# Editing a nanobody against a DUF1330 protein

The target was a DUF1330 domain-containing protein from Spongiibacteraceae, and the sequence used may represent a single domain of it.

Target sequence: MKHYIFAKLNFTEFDWIKSYQENVPDIIEQAGGKILARTHKTEVSEGSCDQPHVILLVEFPSKKSADDFYTSEEYRPYLEARLAGSVSEIHSFAGEDSVGTSS

Starting nanobody: QVQLQESGGGLVQPGGSLRLSCAASGSTIRGAVVGWYRQAPGKQREPVAISLEDDFPVYAEPVKGRFTISRDNAQNKVYLQMNSLKPEDTAVYYCWLELSSSDDESWGQGTQVTVSS

Backbone model:
Amino acid sequence: MKHYIFAKLNFTEFDWIKSYQENVPDIIEQAGGKILARTHKTEVSEGSCDQPHVILLVEFPSKKSADDFYTSEEYRPYLEARLAGSVSEIHSFAGEDSVGTSS
Amino acid sequence: QVQLQESGGGLVQPGGSLRLSCAASGSTIRGAVVGWYRQAPGKQREPVAISLEDDFPVYAEPVKGRFTISRDNAQNKVYLQMNSLKPEDTAVYYCWLELSSSDDESWGQGTQVTVSS
């Protein structure tokens, strides 16, 4: 079952971002992931929440492949830089409709 | 190899405005990440604003809504418009640039901004 990572990224340091943007897409691809969205051009359609600096949506062929990416040694220095240099909200979920209305 | 020179600093009253300018020489700023850091006395240098691309500014939370970064690739310049200045904005402001993925970064000499009643 396909697995998705949705992230709202807010940068607090700047010096790590260029290296991250240039290298992490290849690491995602090596794990079988695909970047479906990576954009700073977002809108708040409803609510009073803050706009994130970047919204990211990544698709993986499985939860295992997403977990393998996240815990990989290749990603680790980039993960550490992102954790130190941003405040982010990250959600992951299976590609399913688990909230049905049928009784 | 890239040299950065800031200008536009000075003394200003609270609520005032200043416009910082950074002239780059030795290489084009096109395709570079450019920005501004600041350092107050006795504090660590902190990020203020960067331009990741021509139309992608990112701001530190304390300056959001008050400061605007812009760049002019043709003139090889970066600007920081600072409005609604507060005493806590008092610092030396440094222009910063990073070329390519090789972590090749450059810093200016700094320009003093003092916000005082």

The site on the target comprised helical residues I17, K18, S19, Q21 and E22, strand residues F11, H53 and V54, and loop residues T12 to D15, H40 and K41. Below, residues belong to the nanobody unless assigned to the target, and numbering is sequential rather than by an antibody scheme. Nothing was tested in the laboratory: all structures and effects on binding were computed. The starting nanobody, which the model could not place reliably, served as the first running best.

## F56T/E98G/S100A

F56T in CDR2, with E98G and S100A in CDR3, was predicted to impair binding. All three edits shrank side chains, but neither design had a dependable pose, so contacts could not explain the decline.

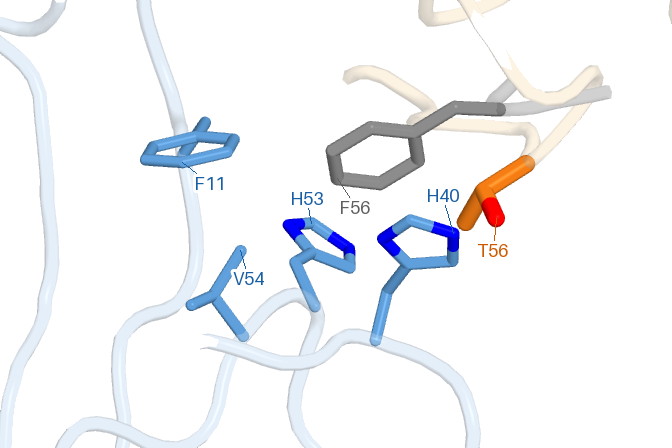
F56T near target F11, H40, H53 and V54, with the old side chain gray, the new one orange and target residues blue. Here and below, any dashes link polar atoms that lie close in one sampled model; the discussion ignores those that don't recur across predictions.

## V58I/E98I

The V58I/E98I mutant scored above the start and became the running best. A credible pose emerged, with I58 in CDR2 against target F11 and H53, and I98 in CDR3 against target D15. The larger I58 may have covered the rings better, and losing E98 may have spared a repulsion from the aspartate, but the effects were not separated.

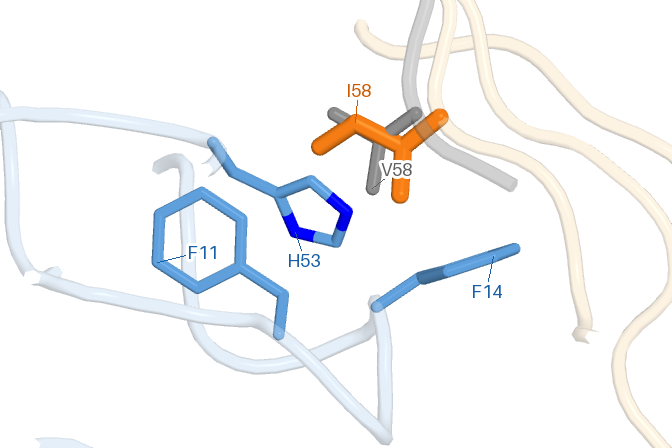
V58I with target F11, F14 and H53.

## F56R/I58T

By the model, the CDR2 mutant F56R/I58T was far less likely to bind. F56 had rested on target H40 and V54, and I58 on target F11 and H53. With a charged and a small polar residue in their places, the pose became unreliable, suggesting that this patch needed hydrophobic cover.

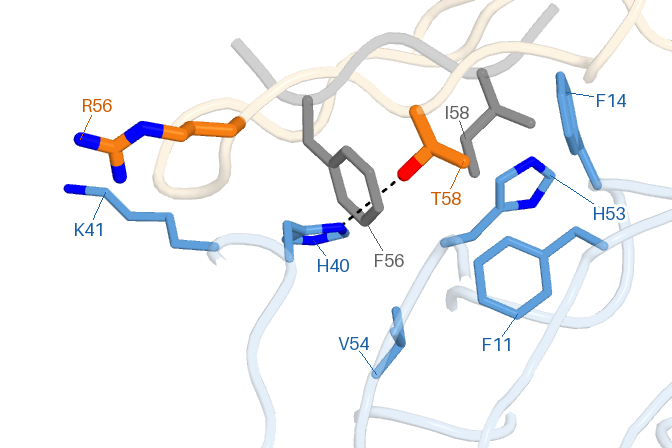
F56R/I58T amid target F11, F14, H40, K41, H53 and V54.

## F56Y/E105I

F56Y/E105I was predicted to improve binding, and both edits were carried forward. Y56 kept the ring contact with target H40, though not with target V54. In CDR3, E105 had sat near the like-charged target D15, which I105 merely brushed, so relief of repulsion was a plausible contributor. Elsewhere, framework Y37 gained a hydrogen bond to the backbone of target F14, and S102 a backbone hydrogen bond to target K18, although E53 came close to target E22.

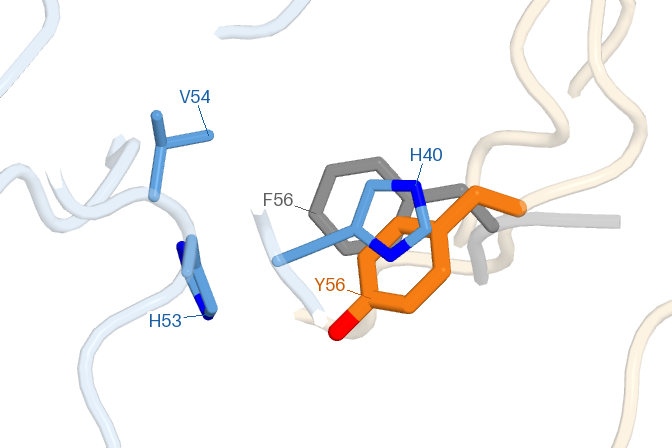
F56Y beside target H40, H53 and V54.

## L52V/Y56L

L52V/Y56L, in CDR2, scored far below the running best. L52 had grazed target I17 and Y56 had lain against target H40, but the mutant could not be positioned with confidence. Leucine is hydrophobic yet lacks a flat ring, which may have mattered against the histidine.

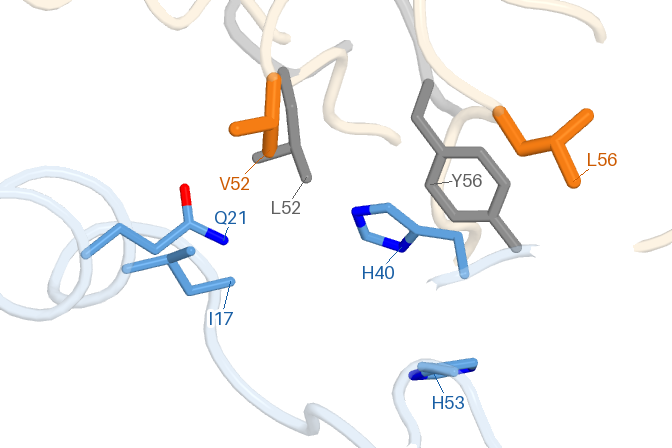
L52V/Y56L with target I17, Q21, H40 and H53.

## Y59S/D103T

Y59S/D103T was predicted to be harmless, but brought no gain and was not kept. Y59 in CDR2 gave up faint contacts with target F14 and H53. D103 in CDR3 lost both a salt bridge to target K18 and an unfavorable approach to target E22, changes that perhaps cancelled.

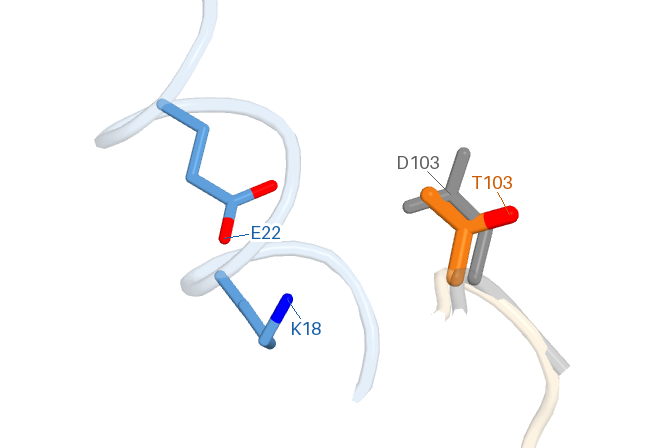
D103T near target K18 and E22.

## L52T/Y56Q

The model judged L52T/Y56Q very harmful to binding. Polar side chains replaced the leucine near target I17 and the ring on target H40, and no trustworthy pose remained. Loss of the ring was again a suspect, though not an isolated one.

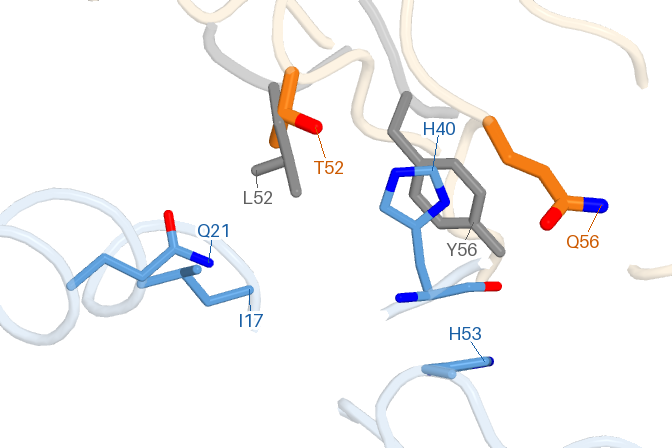
L52T/Y56Q with target I17, Q21, H40 and H53.

## D54E/Y56F

D54E/Y56F scored level with the running best, which was retained. In CDR2, E54 lost the aspartate's marginal contact with target H40, while F56 lay against target H40 and V54. L52 settled onto target I17, and E53 no longer neighbored target E22. The tyrosine hydroxyl appeared dispensable here, implying that E105I may have driven the earlier gain.

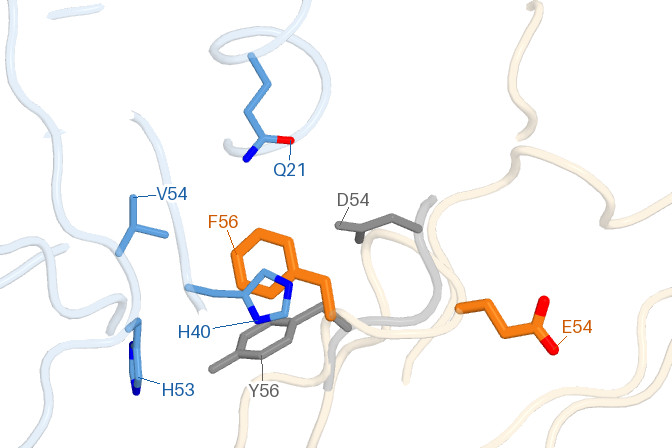
D54E/Y56F near target Q21, H40, H53 and V54.

## D54N/Y59R

D54N/Y59R was predicted to impair binding severely. These CDR2 positions had only skimmed the target, D54 at its H40 and Y59 at its F14 and H53, so the old contacts hardly explained why the pose became uncertain. Since serine had been tolerated at 59, arginine's charge or length may have been at fault, but D54N could not be excluded.

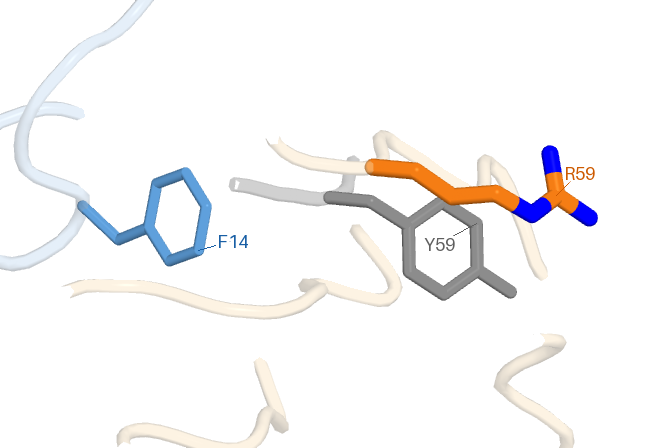
Y59R beside target F14.

## S100A/S101K/S102G

The CDR3 mutant S100A/S101K/S102G was less likely to bind, by the model. A100 stayed in glancing contact with target K18 and E22, and the previously unengaged position 101 now met target E22, with a backbone hydrogen bond. E53 also gained a salt bridge to target K18. However, G102 lost its backbone hydrogen bond to that lysine, and D103 left both it and target E22. The loop's original hold on target K18 was apparently worth more than the replacements.

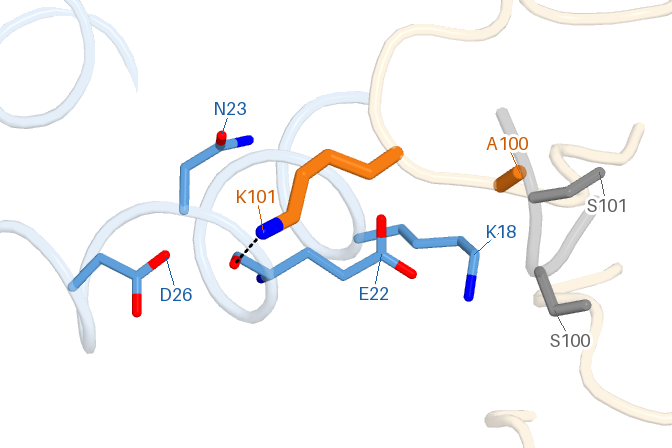
S100A/S101K with target K18, E22, N23 and D26, the old binder laid onto the new pose.

## E53D/Y56F

Predicted binding was essentially unchanged by E53D/Y56F, and neither CDR2 edit was adopted. The shorter D53 avoided the like charge of target E22, and F56 again contacted target H40 and V54. L52 rested on target I17 and D55 formed a salt bridge with target K41, yet these favorable-looking changes produced no net benefit.

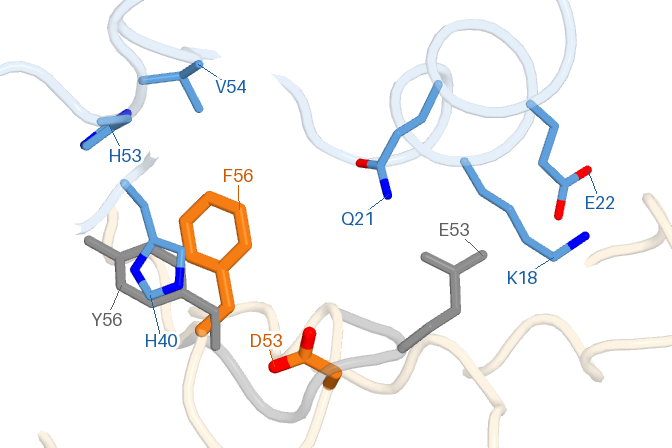
E53D/Y56F with target K18, Q21, E22, H40, H53 and V54.

## L52Q/I105Y

L52Q/I105Y scored below the running best. Q52 traded a light touch on target I17 for a hydrogen bond to target Q21. Y105 pressed against target D15 and hydrogen-bonded to its backbone, while S101 reached target S19 and E22. As in the serine-loop mutant, however, S102 and D103 no longer held target K18, a loss that may have outweighed the new bonds.

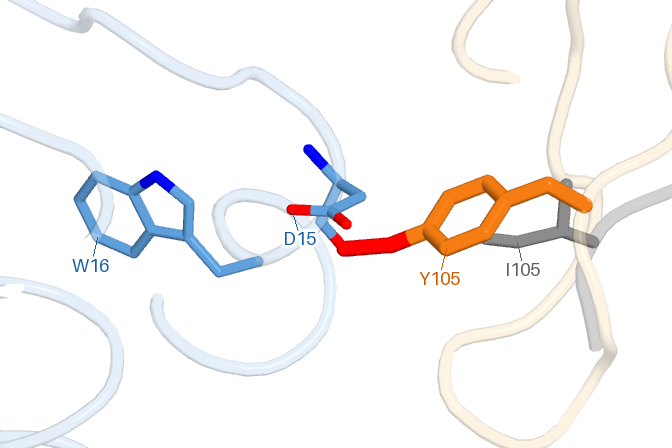
I105Y near target D15 and W16.

## Y56K/S100T

Y56K/S100T was predicted to be strongly harmful, and its placement was unreliable. S100 had only grazed target K18 and E22, whereas Y56 had covered target H40. The likelier cause was therefore Y56K, which removed the ring and put a positive charge near target K41.

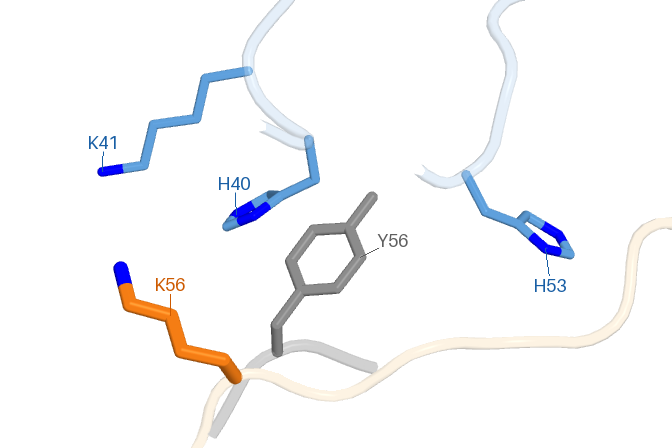
Y56K with target H40, K41 and H53.

## L52V/D54S

The model expected L52V/D54S to impair binding. V52 brushed target Q21 instead of target I17, and S54 lost the weak contact with target H40, so shortening either side chain may have cost some fit. The pose survived, however, which pointed to Y56L as the main liability in L52V/Y56L.

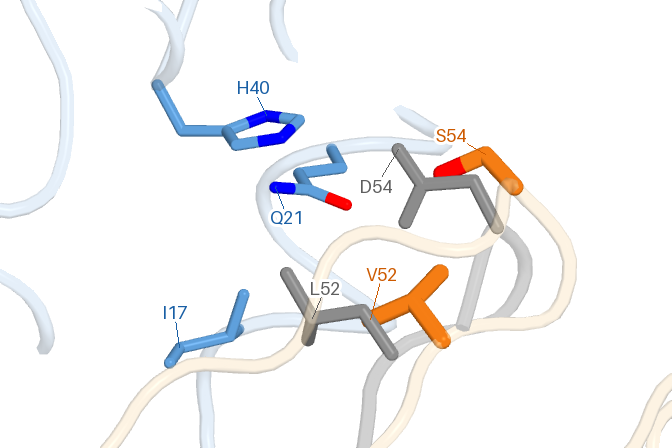
L52V/D54S near target I17, Q21 and H40.

## I29V/P57L/L99E

I29V/P57L/L99E scored far above the running best and replaced it. Neither position 29 in CDR1 nor 57 in CDR2 made lasting contact with the target, before or after. In CDR3, the slight contact of L99 with target K18 became a backbone hydrogen bond from E99. Y56 gained a hydrogen bond to target Q21, L52 lay against target I17, D55 paired with target K41, and E53 no longer approached target E22.

Those last three changes had also accompanied E53D/Y56F without benefit, so they were unlikely to suffice. Removing the proline might have freed CDR2 to adjust, and glutamate might have suited the nearby lysine, but no edit could be credited alone.

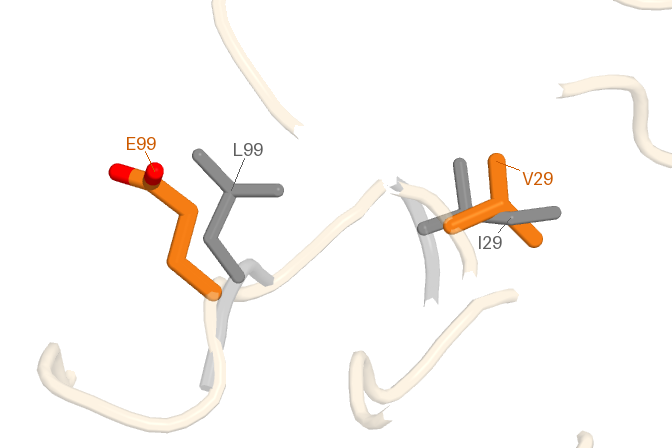
I29V/L99E, with no target residue close enough to be drawn.

## L52D/I58K

The CDR2 mutant L52D/I58K was far less likely to bind, by the model, and could not be placed convincingly. L52 had contacted target I17, and I58 had nestled against target F11, F14 and H53. Burying charges against these largely nonpolar surfaces would probably be costly.

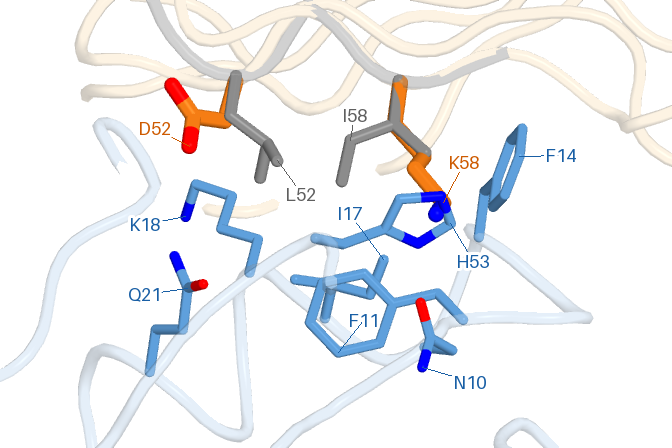
L52D/I58K laid onto the earlier design's pose, with target F11, F14, I17, K18, Q21 and H53.

## The overall best design

The best design carried I29V, F56Y, P57L, V58I, E98I, L99E and E105I. It scored far above the start, although its predicted interface was only moderately confident.

Final sequence: QVQLQESGGGLVQPGGSLRLSCAASGSTVRGAVVGWYRQAPGKQREPVAISLEDDYLIYAEPVKGRFTISRDNAQNKVYLQMNSLKPEDTAVYYCWLIESSSDDISWGQGTQVTVSS

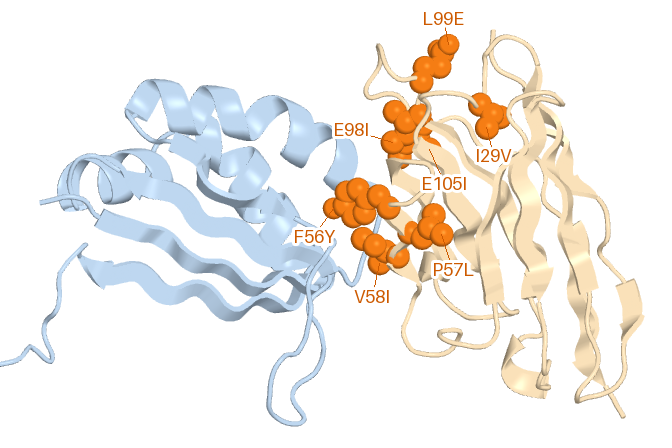
The final complex, with the target pale blue, the binder pale orange and side chains that differ from the start as orange spheres.

## What the target wants from a binder

The predictions favored hydrophobic cover of the target's F11, F14, I17 and H53. I58 met the rings and L52 the isoleucine, while P47, I50 and W96 surrounded target F14. Framework Y37 added hydrogen bonds to target E13 and the backbone of target F14 and D15. Position 56 appeared to need an aromatic ring against target H40 and V54, with tyrosine also able to bond to target Q21.

Target K18 was the other anchor. V33 and I98 lay against it, the backbones of E99, S100 and S102 hydrogen-bonded to it, and D103 supplied a salt bridge that seemed dispensable by itself. D55 similarly paired with target K41. At 98 and 105, near target D15, the model favored designs with isoleucine over glutamate.

Although every edit was tested in combination, the predictions argued against nonaromatic residues at 56, polar or charged residues at 52 and 58, shortening L52, and possibly arginine at 59. They also disfavored gaining new hydrogen bonds at the expense of CDR3's hold on target K18.